Client: Which surface does my minibinder cover on this Lachnoanaerobaculum phage tail assembly protein?

The target: MIGEKMSKELEKDIEVVEKNDTAVIVFDEPYKWEGKEYTSVDISNMKNLKGIDLIESLDNGNGLSTSVNGEYNIKTIMSLVSRATGIPVEFFEYLPIKEVIKIKYKAIRFL

The starting binder: SARVRETMRRIRRLARRVARLWRIVQAAGRGGAFSKDKALRLLRRLEIVLQSTYYGNDGALSDPDARALFESVLAEIERNTAAIRAS

Backbone model:
């Protein structure tokens, strides 16, 4: 079927676009945290997170509601990023808001 | 700047995939191998990459042309999603 061939080609093209989307967030200005400067963070290890990481990140809400269908709140997302990077969640809590937003939209791709 | 131009180039490529997906959906009609669920899933995947691409570049966030391009493509994805759900 003609639509079947075109669909497979498109799906392949979408996969390529997804793979080329970087998992490195470059900060607008160097970020100083505990005596060190950071210019970027690489969240690519999010691909290795497991179900337990999500379960425990949702539980960290400590009475907070989960987000709407198919979306997780920012606290859960940063907890997952923290688990993936080995960087304490407090690092992300003190980042400028625009850097947190960049991280959020890159992180969603893995969920 | 070069980074903003690259971001806009990537968004335009995403727009072309959105347009291709829509053409496939229209051509497949009710009897094609391309289900409603698959189309919606692919649109969601394209939307995620669009948002990652746009929000991942500080220069693009403050560039009016990049914002207009992003909003146009996002609106097209949303319109196509709604049309598929209604079909």
């Amino acid at each position: 079927m003609i639509g079947e061939k075109m669909s497979k080609e498109l799906e392949k093209d979408i996969e390529v676009v997804e793979k080329n989307d970087t998992a490195v967030i470059v900060f607008d200005e160097p970020y100083k945290w505990e005596g060190k400067e950071y210019t970027s963070v690489d969240i690519s290890n999010m691909k290795n997170l497991k179900g337990i990481d999500l379960i425990e990140s949702l539980d960290n809400g400590n009475g907070l509601s989960t987000s709407v269908n198919g979306e997780y709140n920012i606290k859960t997302i940063m907890s997952l990023v923290s688990r993936a990077t080995g960087i304490p969640v407090e690092f992300f809590e003190y980042l400028p808001i625009k850097e947190v937003i960049k991280i959020k939209y890159k992180a969603i791709r893995f969920l | 700047s070069a980074r903003v131009r690259e971001t806009m180039r990537r968004i335009r490529r995403l727009a072309r995939r959105v347009a291709r997906l829509w053409r496939i959906v229209q051509a497949a009609g009710r009897g094609g191998a391309f289900s409603k669920d698959k189309a919606l899933r692919l649109l969601r995947r394209l939307e995620i990459v669009l948002q990652s691409t746009y929000y991942g570049n500080d220069g693009a966030l403050s560039d009016p042309d990049a914002r207009a391009l992003f909003e146009s493509v996002l609106a097209e994805i949303e319109r196509n999603t709604a049309a598929i759900r209604a079909s």

Consultant: Mainly two helical stretches. One offers hydrophobic Leu10, Ile14 and Val17 among acidic residues. The other offers Ile101, Tyr105 and Ile108 among basic ones. All structures and binding outcomes here are computed, with none measured experimentally.

Client: Each substitution is in the binder, made on the best design so far, the template. Arg20 in helix 1 touches target Leu10 and forms a salt bridge with Asp13. Does p.Arg20Lys improve binding, or is it a liability?

Consultant: Neither; it's predicted to be neutral, so the template stays. Lysine keeps the contact with target Leu10 but loses the bridge, suggesting that this pairing contributes little.

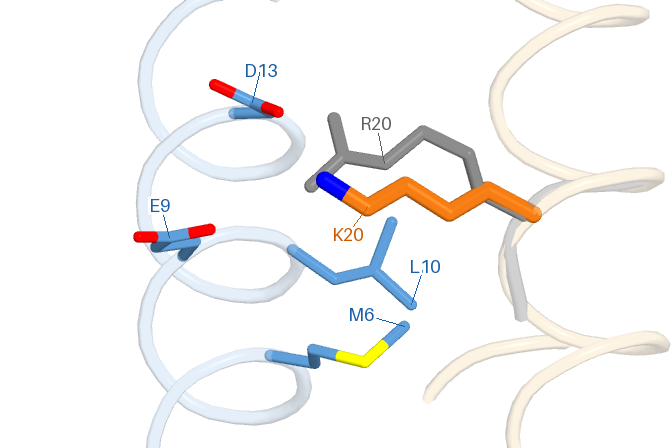
Binder p.Arg20Lys near target Leu10 and Asp13, with the old side chain gray, the new one orange and target residues blue. These views use one predicted model apiece and draw its polar contacts as dashes; only those that persist from model to model count as bonds in the text.

Client: Arg17 in helix 1 rests against target Leu10 and Val17, and loop residue Phe34 against target Ser7. Binder Asp58 in helix 3 pairs with target Lys102, near acidic Asp28 and Glu99. Does p.Arg17Lys/p.Phe34Tyr/p.Asp58Arg outperform the template?

Consultant: No, it's predicted to underperform. Lys17 keeps the old contacts and Arg58 hydrogen-bonds to the backbone of target Asp28, but Tyr34 has no stable partner. Losing the loop contact or the salt bridge could be responsible.

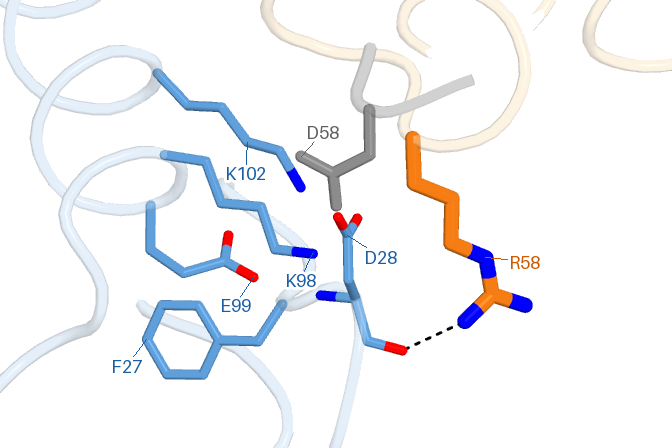
Binder p.Asp58Arg near target Asp28, Glu99 and Lys102.

Client: In helix 2, Arg45 lies against target Ile14 and pairs with Glu18. Binder Val49 touches target Val17 and Glu18, and binder Tyr55 meets target Tyr105. Should p.Arg45Lys/p.Val49Ile/p.Tyr55Trp be avoided?

Consultant: Yes, predicted binding drops. All three keep their partners and Trp55 adds target Ile101, so their contacts don't explain it. Binder Asp58 does lose its bridge to target Lys102, which might contribute.

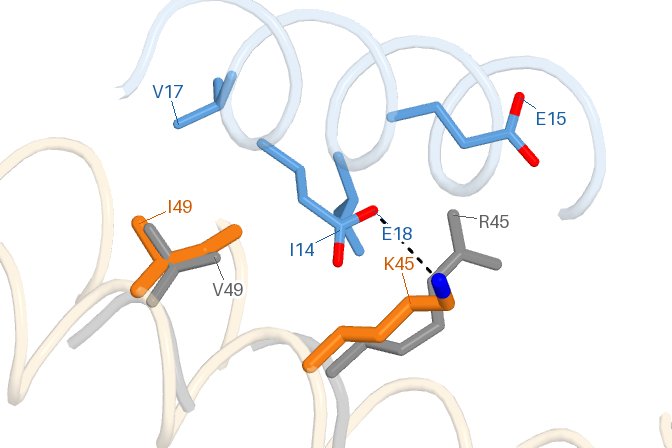
Binder p.Arg45Lys/p.Val49Ile near target Ile14, Val17 and Glu18.

Client: Lys38, also in helix 2, forms a salt bridge with target Glu11. What does p.Lys38Arg/p.Arg45Gln/p.Val49Thr do to affinity?

Consultant: It lowers predicted affinity sharply, and the binder can't be placed reliably. Glutamine removes the charge facing target Glu18, and threonine brings a hydroxyl to a hydrophobic contact. Either could hurt, but no substitution is isolated here.

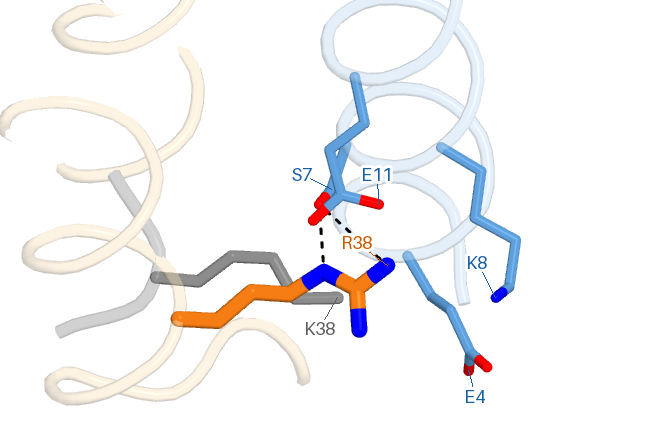
Binder p.Lys38Arg near target Ser7 and Glu11.

Client: Gln51 in helix 2 leans on target Tyr105, as Tyr55 does. I need a binder at least as good as the template. Does p.Arg45Lys/p.Gln51Asn/p.Tyr55Trp clear that bar?

Consultant: No, it's expected to fall far short, with no dependable bound arrangement. The earlier variant sharing Lys45 and Trp55 still docks, so the shorter Asn51 may fail to reach target Tyr105, at least in this combination.

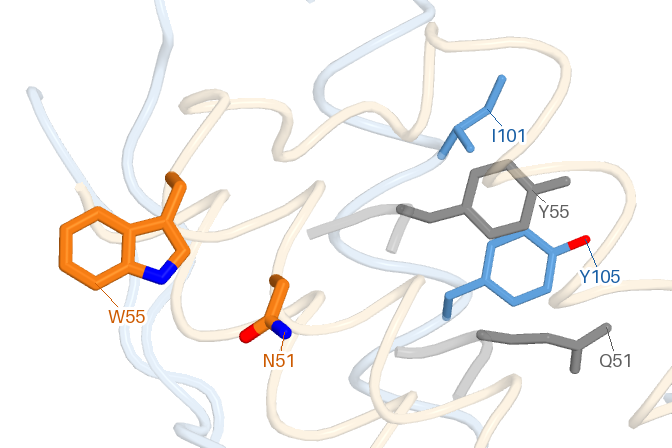
Binder p.Gln51Asn/p.Tyr55Trp, overlaid on the template's pose, near target Ile101 and Tyr105.

Client: Ser52 in helix 2 hydrogen-bonds to target Asp21 and Lys106. Rate p.Ser52Gln/p.Tyr55Ile/p.Asp58Gln as a modification.

Consultant: Very harmful to predicted binding, most likely. The placement is too uncertain to read contacts from. Gln52 may be too long for serine's hydrogen bonds, and Ile55 lacks a ring to lay against target Tyr105, but the effects can't be separated.

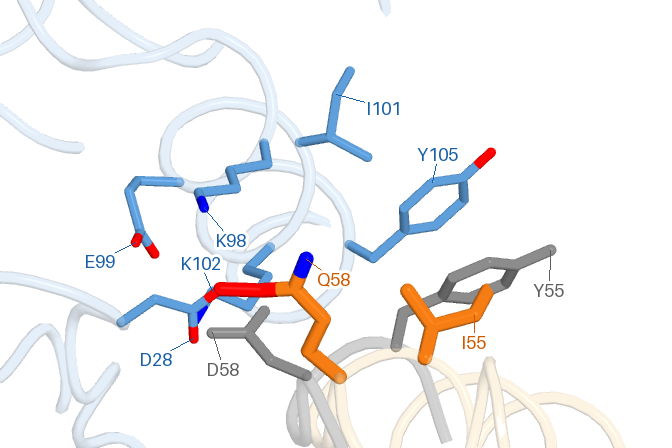
Binder p.Tyr55Ile/p.Asp58Gln near target Asp28, Lys102 and Tyr105.

Client: Gly32 in the loop and Leu61 and Ser62 in helix 3 make no consistent contact with the target. Does p.Gly32Glu/p.Leu61Trp/p.Ser62Asp improve binding, or is it a liability?

Consultant: It improves predicted binding and becomes the template. Trp61 reaches target Lys98 and Ile101, and binder Tyr55 now touches that isoleucine too. Glu32 and Asp62 find no steady partner. The large indole plausibly extends the hydrophobic interface, though this variant alone can't assign credit.

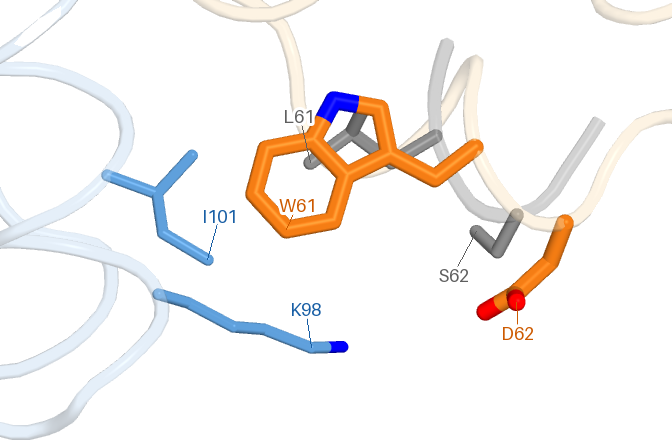
Binder p.Leu61Trp/p.Ser62Asp near target Lys98 and Ile101.

Client: With Tyr55 now against target Ile101 and Tyr105, does p.Tyr55Pro outperform the new template?

Consultant: No, it underperforms badly in the prediction, which yields no trustworthy complex. Proline removes the aromatic ring and may also distort helix 2, since it lacks a backbone hydrogen-bond donor.

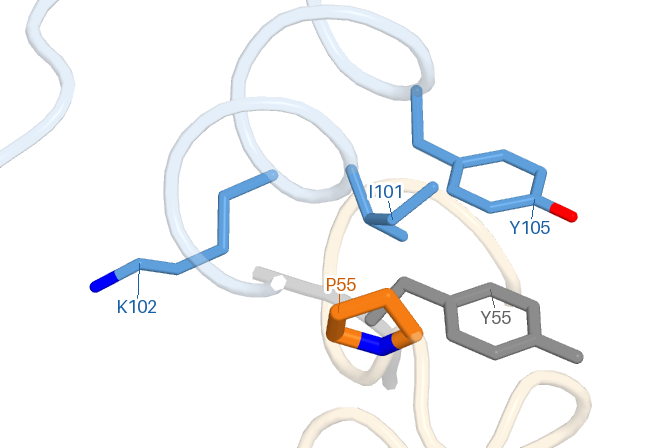
Binder p.Tyr55Pro near target Ile101 and Tyr105.

Client: In this template, Arg20 bridges to target Glu9 and Asp13, touches Leu10 and hydrogen-bonds to the Met6 backbone. Binder Ile24 in helix 1 covers target Met6 and Leu10, and Phe34 still meets target Ser7. Should p.Arg20Tyr/p.Ile24Leu/p.Phe34Asn be avoided?

Consultant: Yes, modelled binding drops. Tyr20 touches only target Met6, Leu24 merely grazes the surface, and Asn34 disengages. Looser hydrophobic packing is a plausible cause, though the salt bridges at position 20 go as well.

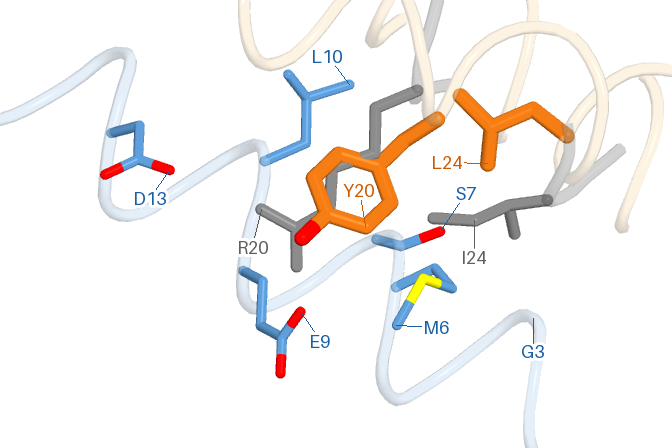
Binder p.Arg20Tyr/p.Ile24Leu near target Met6, Leu10 and Asp13.

Client: Leu46 in helix 2 sits against target Ile14. What does p.Leu46Ala do to affinity?

Consultant: It greatly lowers computed affinity. Alanine scarcely reaches target Ile14, and helix 1 loses some of its contacts with target Leu10 and Val17. Leucine's bulk probably helps seat both binder helices.

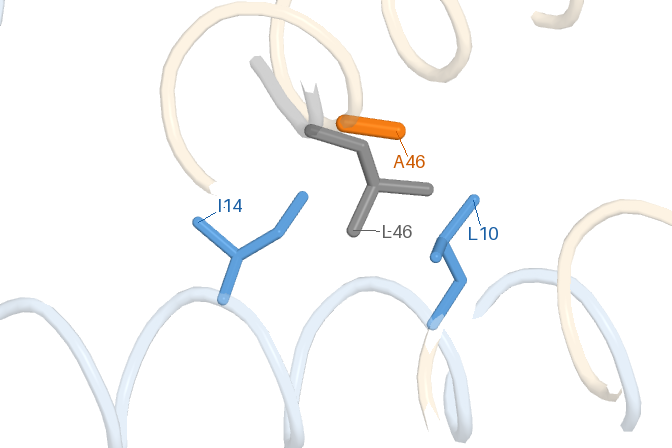
Binder p.Leu46Ala near target Leu10 and Ile14.

Client: Back to Arg20, with its bridges to target Glu9 and Asp13. Is p.Arg20Ala at least as good as the template?

Consultant: Yes, it's predicted to match it, and the template stays. Alanine loses the bridges and only brushes target Leu10. As with lysine, this suggests those pairings are dispensable, perhaps because water competes for them. It also points to positions 24 or 34 behind the Tyr20 variant's decline.

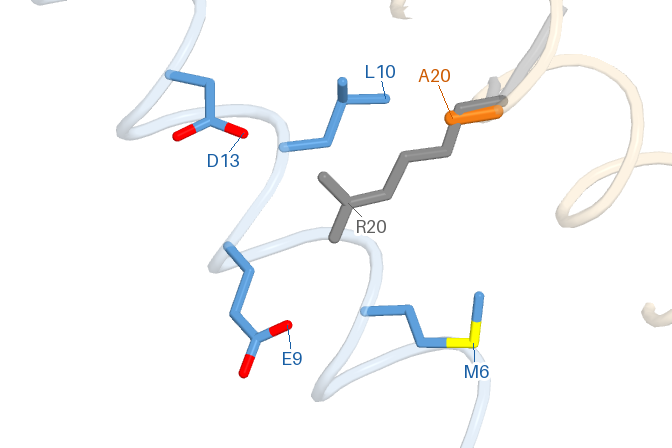
Binder p.Arg20Ala near target Glu9, Leu10 and Asp13.

Client: Arg45 lies along target Ile14 and pairs with Glu18. How do you rate p.Arg45His?

Consultant: Most likely very harmful: predicted binding falls steeply, and no clear docking emerges. Histidine is shorter and mostly uncharged, so it probably can't supply arginine's combination of packing and charge pairing.

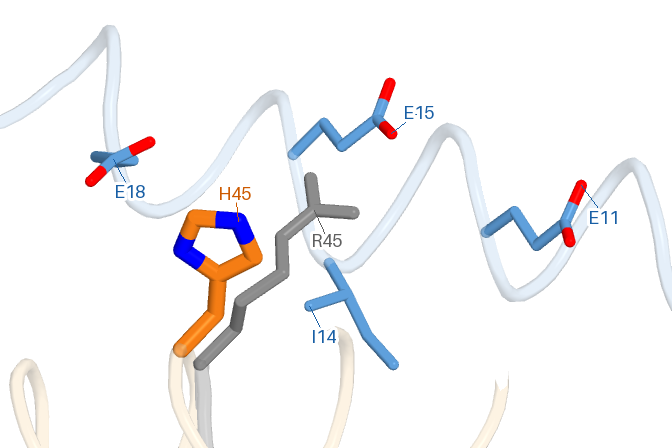
Binder p.Arg45His near target Ile14 and Glu18.

Client: Binder Leu14 in helix 1 only skims target Val17 in this template. Is p.Leu14Ala an improvement or a liability?

Consultant: Neither; it's modelled as neutral, and the template is unchanged. Alanine gives up a contact that appears too marginal to matter.

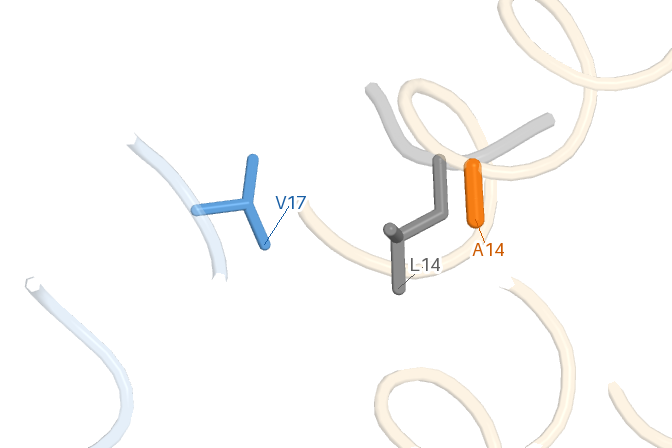
Binder p.Leu14Ala near target Val17.

Client: Ser52 still hydrogen-bonds to target Asp21 and Lys106. Does p.Ser52Trp outperform the template?

Consultant: No, it's predicted to underperform by a wide margin. Tryptophan touches target Glu18, Asp21, Tyr105 and Arg109, but the hydrogen bonds vanish, and binder Arg17, Ile24 and Leu42 each lose packing. Its bulk probably wedges the proteins apart.

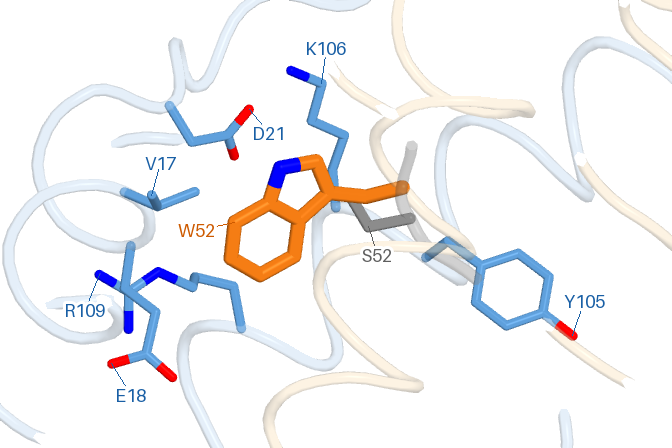
Binder p.Ser52Trp near target Asp21, Tyr105 and Lys106.

Client: Trp61 rests on target Lys98 and Ile101. Should p.Trp61Pro be avoided?

Consultant: Yes, expected binding drops. Proline loses those contacts, and binder Ser52 loses its bond to target Lys106. That fits a useful role for the indole, although proline may also disturb helix 3.

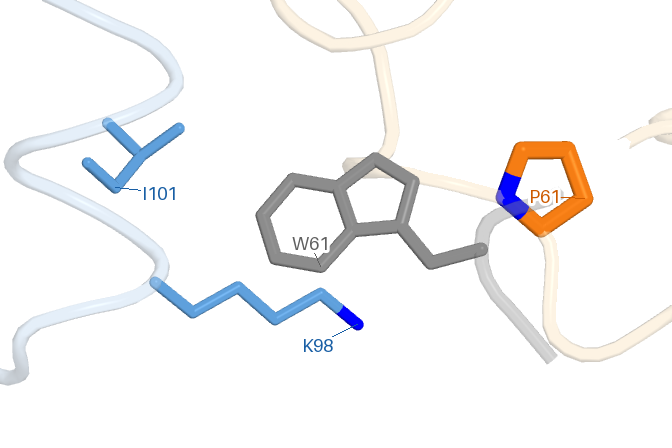
Binder p.Trp61Pro near target Lys98 and Ile101.

Client: Asp58 touches target Lys98 and Lys102, pairing with the latter, and sits near target Asp28. What does p.Asp58Ser do to affinity?

Consultant: It raises predicted affinity, and this variant becomes the template. Serine hydrogen-bonds to target Asp28. Replacing repulsion between two acids with that bond apparently outweighs the lost salt bridge.

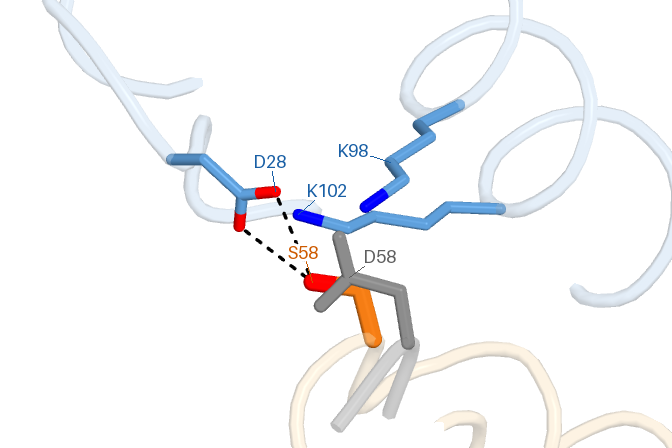
Binder p.Asp58Ser near target Asp28, Lys98 and Lys102.

Client: Which design is best overall?

Consultant: The one carrying p.Gly32Glu/p.Asp58Ser/p.Leu61Trp/p.Ser62Asp. It's predicted to bind far better than the start, with a confidently modelled interface.

Its sequence: SARVRETMRRIRRLARRVARLWRIVQAAGRGEAFSKDKALRLLRRLEIVLQSTYYGNSGAWDDPDARALFESVLAEIERNTAAIRAS

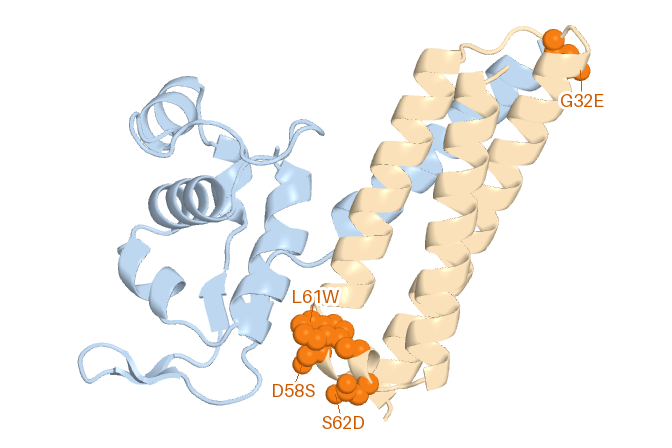
The whole final complex, with the target pale blue, the binder pale orange and side chains that differ from the start as orange spheres.

Client: So what does this target want from a binder?

Consultant: The predictions favor an interface built on binder helix 2: a bulky hydrophobic Leu46 on target Ile14, a long, positive Arg45 reaching target Glu18, and a small, polar Ser52 between target Asp21 and Lys106. They also favor keeping aromatic Tyr55, though its only lone replacement is proline. Support for binder Ile24, Phe34, Val49 and Gln51 comes only from combined substitutions.

In helix 3, they favor a small, neutral hydrogen-bonding residue at 58, facing target Asp28, and probably a large aromatic at 61, against target Lys98 and Ile101. Binder positions 14 and 20 tolerate alanine. They argue against trimming 46, bulk at 52, histidine at 45, an acid at 58, and proline at 55 or 61.